# Side-chain changes in a minibinder against Helicobacter shikimate kinase

The target is shikimate kinase from Helicobacter.

Target sequence: MTVWLIGFMGSGKSCIGELLATRLGYDFVDSDVRISQEVGLSVDAIFSLYGSAHFRNLEAQCIAGLDTRSHCVVATGGGMPIYNALGAGVVCYLQADFEVLHARLLQDDLSRPLFKSKEALYRLYVERAPLYAHLAQYTINANQPPPQVVAQILKVLDQDKL

Starting binder sequence: GVDFSGLSEKEMIKLIVRLFRAAKNDPEAFELLKEIMKAYYRRYEGDKAKFLEEFLDTDFEYTFRYSQ

The two are predicted to dock like this:
Amino acid sequence: MTVWLIGFMGSGKSCIGELLATRLGYDFVDSDVRISQEVGLSVDAIFSLYGSAHFRNLEAQCIAGLDTRSHCVVATGGGMPIYNALGAGVVCYLQADFEVLHARLLQDDLSRPLFKSKEALYRLYVERAPLYAHLAQYTINANQPPPQVVAQILKVLDQDKL
Amino acid sequence: GVDFSGLSEKEMIKLIVRLFRAAKNDPEAFELLKEIMKAYYRRYEGDKAKFLEEFLDTDFEYTFRYSQ
Repeated sequence: MTVWLIGFMGSGKSCIGELLATRLGYDFVDSDVRISQEVGLSVDAIFSLYGSAHFRNLEAQCIAGLDTRSHCVVATGGGMPIYNALGAGVVCYLQADFEVLHARLLQDDLSRPLFKSKEALYRLYVERAPLYAHLAQYTINANQPPPQVVAQILKVLDQDKL
Repeated sequence: GVDFSGLSEKEMIKLIVRLFRAAKNDPEAFELLKEIMKAYYRRYEGDKAKFLEEFLDTDFEYTFRYSQ
């Protein structure tokens, strides 16, 4: 079974994904890291040299290359579930308030070209939040600390059996 | 333009997702995506609708093509 983690940047998909995979005894994949390793370029470099259409095709190839019969947690890139249909499995949306996400992103490297302003980030959040909510089987409160986020995911995965 | 008033919120979002995927390679789908997103913002975003619609007419194509 594959557990797909979707959500806006800063929602904790990689951190939560690693912890969740450990708790389930599953493999962990960060899709952006996997694509970057296979191409030999950073995601930003792929966009700059080859454009977004090529990156979305690489996302589609990544999804197709994942063994959906293996036990895996996948931390998806922010656009992956929007621009591409995901494979079989359970989709969990790591939902957090915009101000929480913005605060987390300010603690990161702010050299990213797409984060020119809080206004631009807010517009992307408003665009994507209802789409993530629609695409997911479960919406998870990612405003919580990581242990509580993982506990909530484990609980909904058990409830999916009922 | 195109009339989306007969669609529920869930139906509009479903169509938005389909158009995001189609618009990668289809300029007509991209224009329709902008139209349904404007309709969505007018219906559900209240006093922020005008601000969000202005973005769709200015910088949305850039963010559509270059947002991770």

Every structure and outcome here is a computed prediction, with nothing measured in the lab.

## Helix 1 and helix 3

The first candidate changes Y to F at position 62, in the binder's helix 3, where the tyrosine only grazes the target's L114. After this mutation, the binder is predicted to hold on about as tightly as the starting design, which remains the running best. F62 grazes L114 too, so the hydroxyl seems to matter little. Elsewhere, the binder's K14 loses its packing against the target's H134.

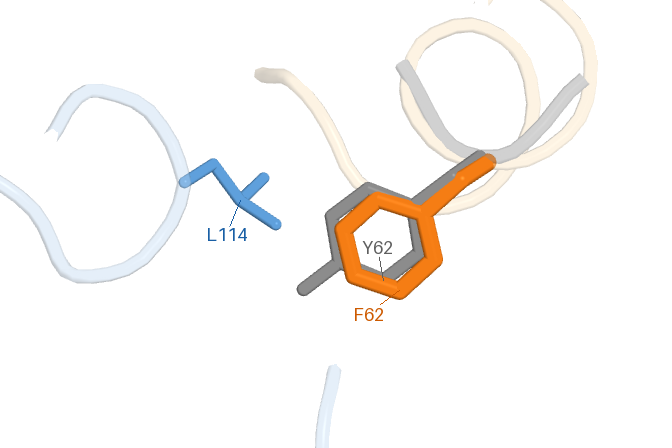
Y to F at position 62, with the old side chain in gray, the new one in orange and the target's L114 in blue. These views use one predicted model apiece and draw its polar contacts as dashes; only those that persist from model to model count as bonds in the text.

The second candidate combines F to Y at position 20, R to E at 21 and F to Y at 64. In helix 1, F20 sits against the target's I82, Y83, E127 and L131, while R21 hydrogen-bonds to the target backbone at P81, I82 and N84 and lies along Y83 to A85. F64 meets the target's Y83 through packing and a backbone hydrogen bond. The prediction: a far worse binder, with no reliable placement. Glutamate cannot donate hydrogen bonds to backbone carbonyls as arginine does, a plausible cause, though either new hydroxyl could also hurt.

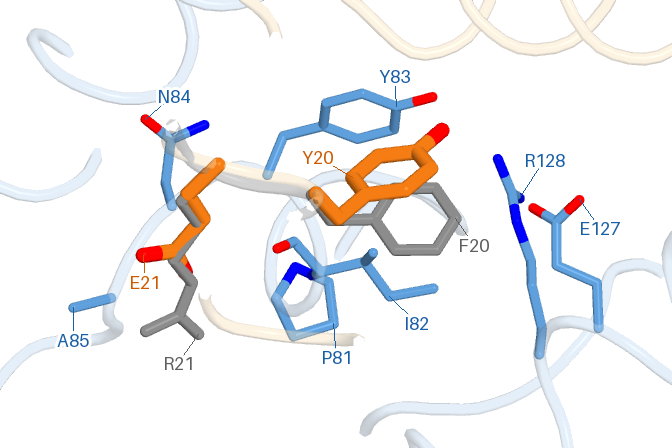
R to E at 21 and F to Y at 20, overlaid on the earlier pose beside the target's P81 to A85, E127 and R128.

Next come R to Y at position 21, K to L at 48 and F to Y at 55. R21 makes the bonds just described, and in helix 3, K48 and F55 rest on the target's Y122 and R123 respectively. With these mutations, the modelled binder holds the target much less firmly and finds no convincing position. Losing the arginine is again a suspect, but it is not tested alone.

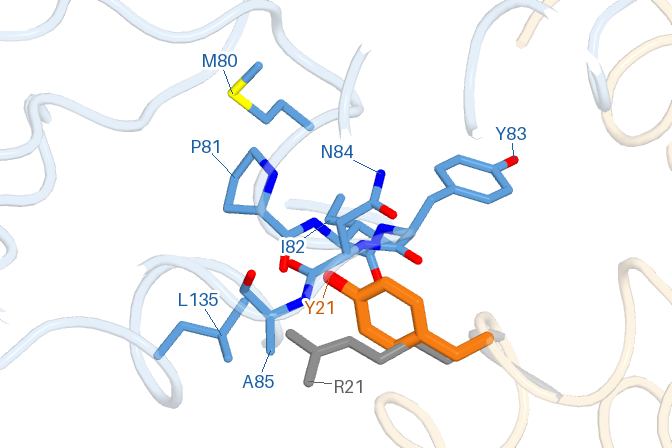
R to Y at 21, overlaid on the earlier pose near the target's M80 to A85 and L135.

The fourth candidate pairs F to K at position 60 with R to S at 65. F60 leans on the target's E127, and R65 has a backbone hydrogen bond with the target's S52. The calculation flags a possible large loss of affinity. The pose is too uncertain to say why, although both mutations replace sizeable side chains that may help position helix 3.

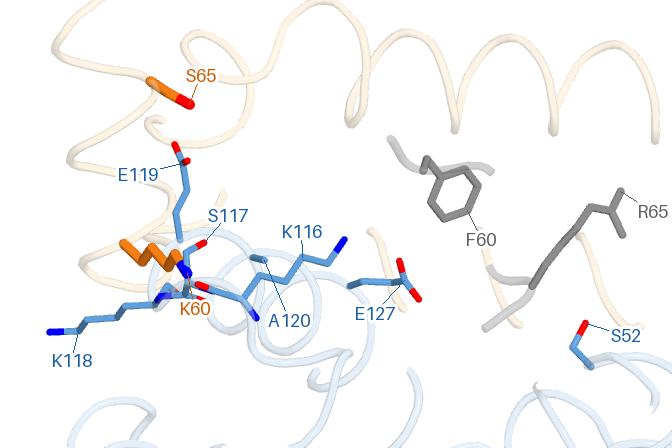
R to S at 65 and F to K at 60, overlaid on the earlier pose with the target's S52, K116 to A120 and E127.

## Along the target's Y122 to H134

The fifth candidate changes K to L at position 10, which just brushes the target's H134, and M to T at 37, which lies against the target's E127. Afterwards the binder is expected to hold on far more loosely than the running best, and it has no dependable pose. A short, branched threonine may lack methionine's reach and suit helix 2 poorly, but the leucine could share the blame.

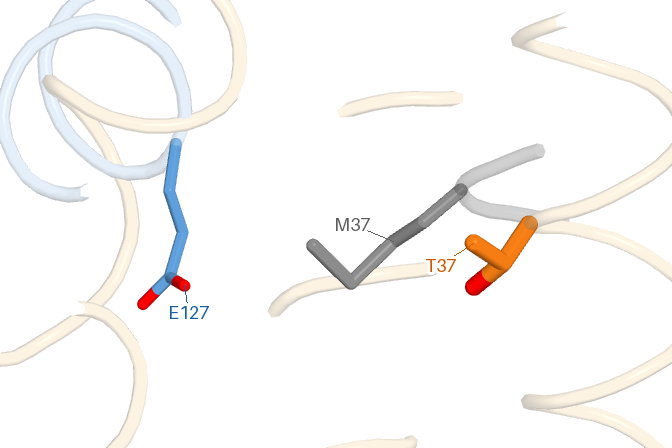
M to T at 37, overlaid on the earlier pose beside the target's E127.

A single mutation follows, Y to F at position 40, where the helix 2 tyrosine packs against the target's P130. The computed result: a much worse binder, with no trustworthy placement. Only a hydroxyl is removed, and the contacts do not explain so large an effect.

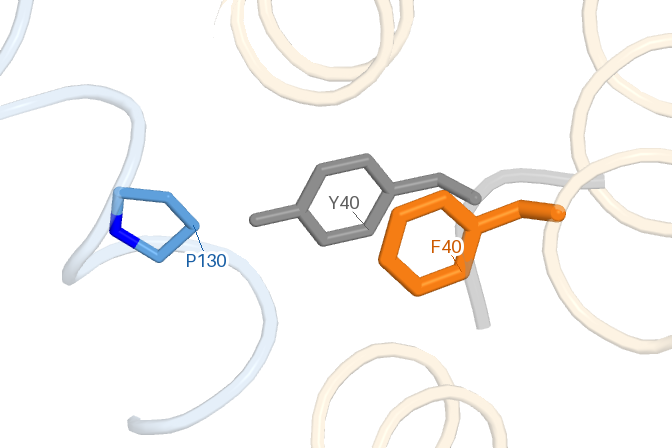
Y to F at 40, overlaid on the earlier pose beside the target's P130.

The seventh candidate has V to Y at position 17 and F to H at 60, where the old residues touch the target's L131 and E127 respectively. With this pair, the predicted hold is far weaker and the binding mode unclear. Tyrosine may be too bulky for the valine's space. Alternatively, as in the fourth candidate, a more polar residue may be unwelcome at 60.

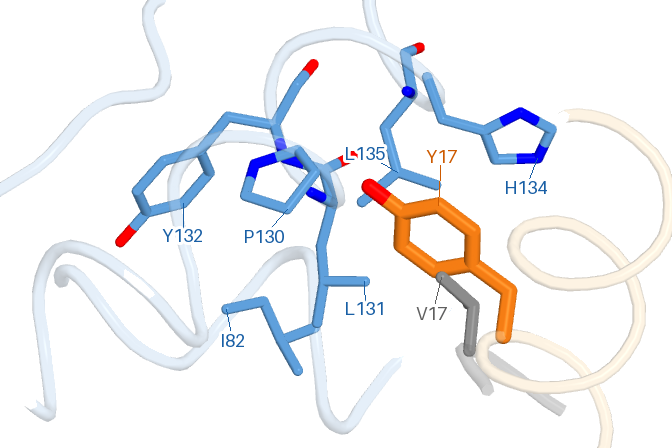
V to Y at 17, overlaid on the earlier pose near the target's I82, L131, H134 and L135.

## The C-terminal end and the contacts around it

The eighth candidate changes K to F at position 48, which rests on the target's Y122, and R to I at 65, which has the backbone bond with the target's S52. The prediction flags a possible steep drop in affinity and offers no reliable complex. Both mutations trade a flexible, charged side chain for a hydrophobic one, which these sites may tolerate badly; their effects cannot be separated.

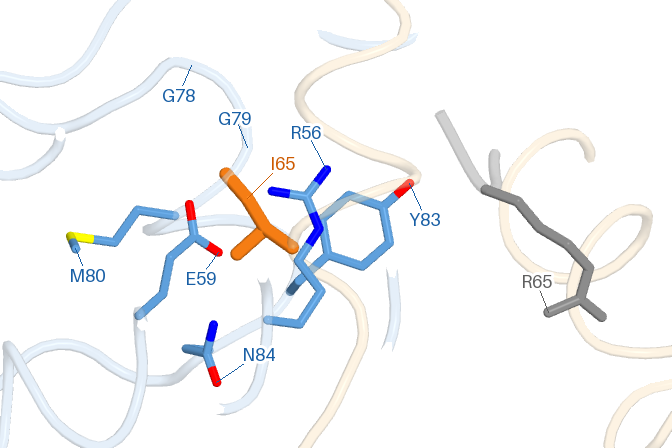
R to I at 65, overlaid on the earlier pose near the target's R56, E59, G79 and Y83.

Next are Y to N at position 66 and Q to N at 68. Y66 packs against the target's F47, while Q68 touches the target's V43 and bonds backbone to backbone with its G79. After these mutations, the binder is predicted to hold on far more tightly, and this candidate becomes the running best. N66 now only skims F47. N68 keeps the G79 bond and adds a hydrogen bond to the target's D32 and a backbone hydrogen bond with its R128. The shorter amide may seat the tail better in this polar patch, though removing the ring at 66 could also contribute.

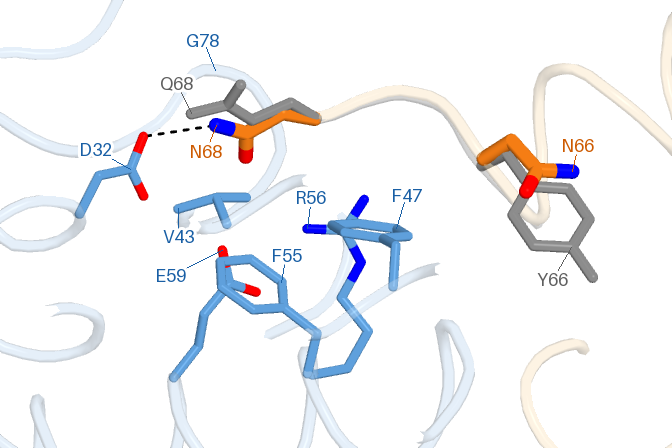
Q to N at 68 and Y to N at 66, with the target's D32, V43, F47 and R56.

With both asparagines carried forward, the tenth candidate changes K to L at position 24. This loop lysine lies against the target's R56 and Y83 and hydrogen-bonds to the Y83 backbone. The modelled outcome: a far worse binder that cannot be placed with confidence. A branched, purely hydrophobic side chain probably fits poorly beside an arginine and polar backbone groups.

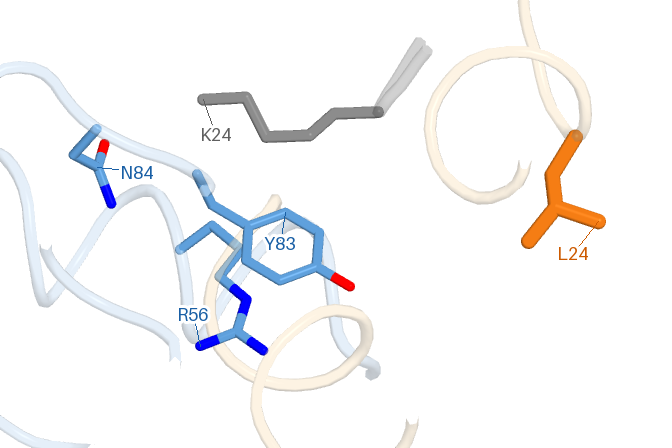
K to L at 24, overlaid on the earlier pose with the target's R56, Y83 and N84.

The eleventh candidate combines Y to N at position 41 with S to W at 67. Y41 lightly touches the target's V126 and E127, and S67 packs against the target's L124 and has a backbone hydrogen bond with its R56. With these mutations, the binder is expected to grip much less firmly, and its pose is unresolved. Tryptophan may overcrowd the serine's site, or helix 2 may need its aromatic ring.

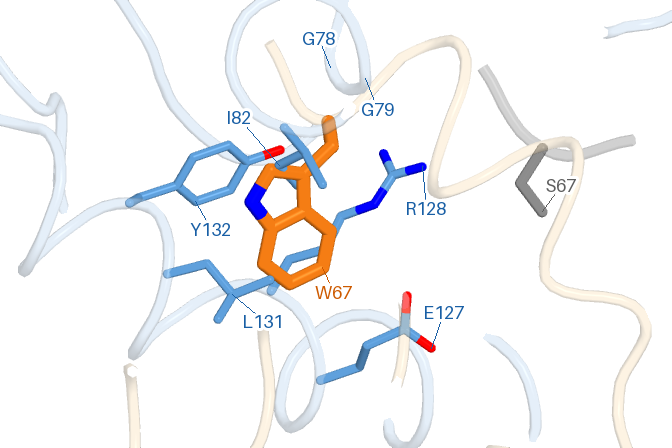
S to W at 67, overlaid on the earlier pose near the target's G78, G79, I82, R128 and Y132.

The twelfth candidate changes Y to H at position 41, at the edge of the target's V126 and E127, and F to Y at 64, against the target's Y83. The calculation flags a possible large affinity loss. Yet H41 still grazes V126, Y64 keeps both the packing and the backbone bond with Y83, and the binder's F60 regains contact with E127. These small shifts do not account for the loss. Each position has now changed in two much poorer candidates, but never alone.

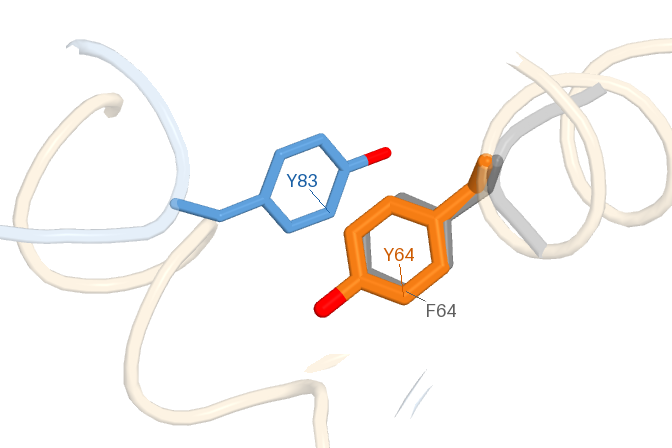
F to Y at 64, beside the target's Y83.

Then comes K to Q at position 24, replacing the lysine that touches the target's R56 and Y83 and bonds to the Y83 backbone. After this mutation, the modelled binder holds on more tightly, and Q24 joins the running best. Glutamine keeps the packing without the hydrogen bond, so that bond appears dispensable. It removes a positive charge beside R56 while, unlike leucine, staying polar, which may explain both results at this position.

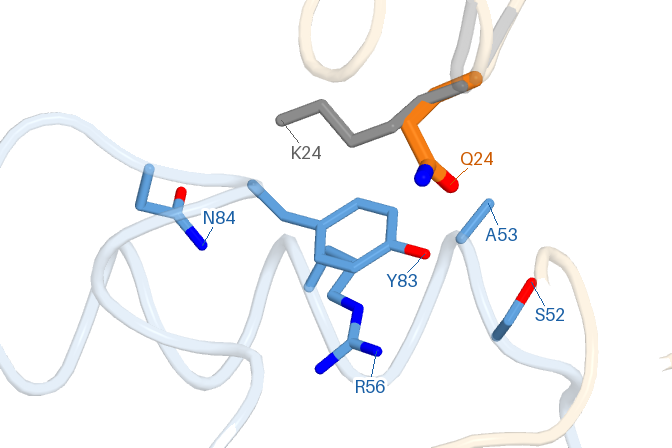
K to Q at 24, with the target's S52, A53, R56, Y83 and N84.

The fourteenth candidate changes N to R at position 68, where asparagine hydrogen-bonds with the target's D32 and R128. The prediction: no real change in binding, so N68 stays. Arginine gives up those bonds but forms a salt bridge with the target's D44, touches its V43 and makes backbone hydrogen bonds with its R56 and G79. The binder's S67 also picks up packing on the target's L124. The gains may be offset by the lost bonds and by the nearby positive charge of the target's R112.

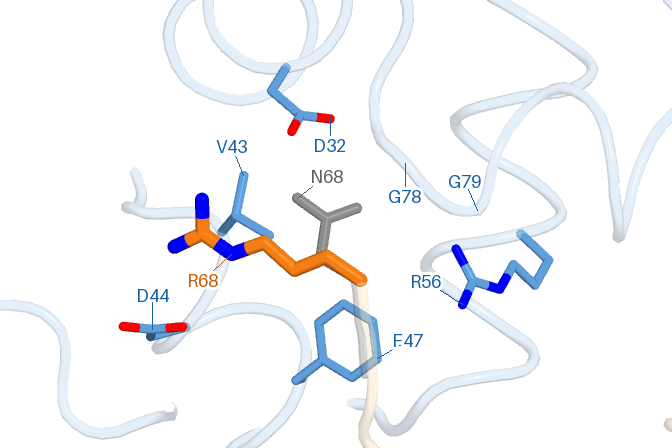
N to R at 68, with the target's D32, V43, D44, R56 and G79.

## Facing the target's V126 and H134

The fifteenth candidate carries E to M at position 45, F to E at 51 and F to Y at 55. E45 scarcely reaches the target's V126, F51 lies on its E119 and Y122, and F55 rests on its R123. With these mutations, the binder is predicted to hold the target more firmly, and all three enter the running best.

M45 and the binder's Y41 now both pack against V126, Y55 stays on R123, and E51 makes no consistent contact. The binder's K48 loses a hydrogen bond to Y122, and its L52 comes off V126. Methionine plausibly suits that hydrophobic valine better than glutamate does, but no single mutation can be credited. Y55 is evidently acceptable here, which suggests the third candidate suffered mainly from its other mutations.

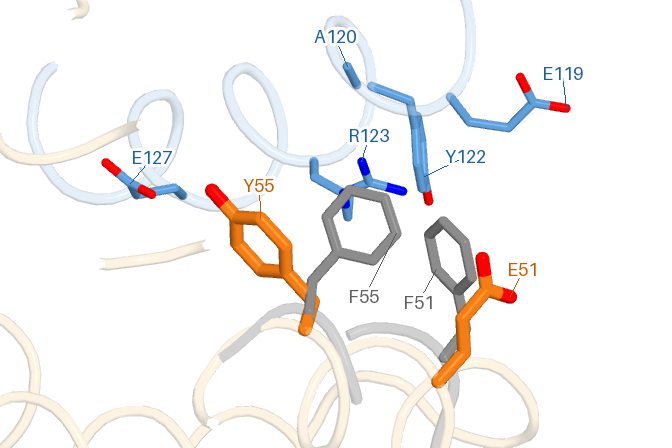
F to Y at 55 and F to E at 51, with the target's E119, Y122, R123 and E127.

The sixteenth candidate changes K to R at position 14, where the helix 1 lysine packs against the target's H134. The calculation suggests little or no effect on affinity, and K14 stays. Arginine only brushes H134, so close packing here seems to contribute little.

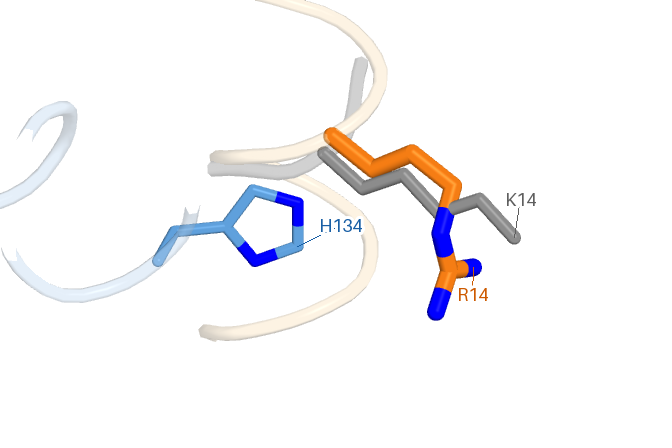
K to R at 14, beside the target's H134.

## The whole interface

The best design is the fifteenth candidate, predicted to bind far better than the start. It carries K to Q at 24, E to M at 45, F to E at 51, F to Y at 55, Y to N at 66 and Q to N at 68.

Its sequence: GVDFSGLSEKEMIKLIVRLFRAAQNDPEAFELLKEIMKAYYRRYMGDKAKELEEYLDTDFEYTFRNSN

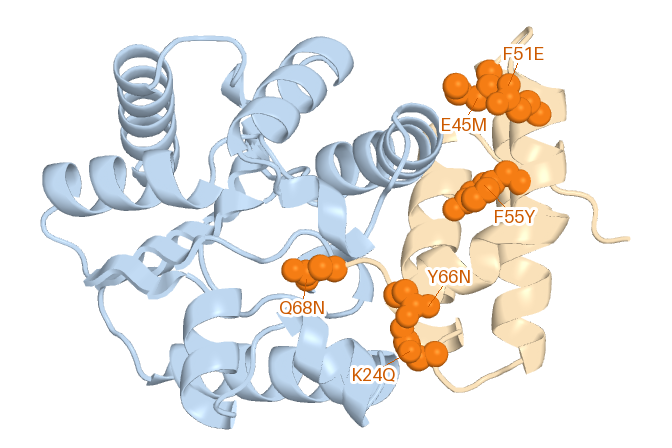
The final complex, with the target in pale blue, the binder in pale orange and the side chains that differ from the start as orange spheres.

The predictions favor a hydrophobic face on helix 1, with the binder's I13, I16, V17 and F20 gathered around the target's L131, and an arginine at 21 bonding to the target backbone at P81, I82 and N84. Around the target's Y83, they favor a neutral, polar glutamine at binder position 24 and keeping F64. On helix 2, the preferred design lays methionines at 37 and 45 and tyrosines at 40 and 41 across the target's V126, E127 and P130, while the binder's K48, L52 and Y55 cover the target's Y122 and R123. The tail fares well with small polar residues, N66, S67 and N68, the last bonding to the target's D32, G79 and R128, although arginine at 68 does about as well.

The clearest things to avoid are leucine at 24 and phenylalanine at 40, each predicted to be very costly alone. With less certainty, because they come only in combinations, the predictions also disfavor replacing the binder's R21, M37, Y41, F60, F64 or R65, making position 48 hydrophobic, or putting a large aromatic ring at 17 or 67.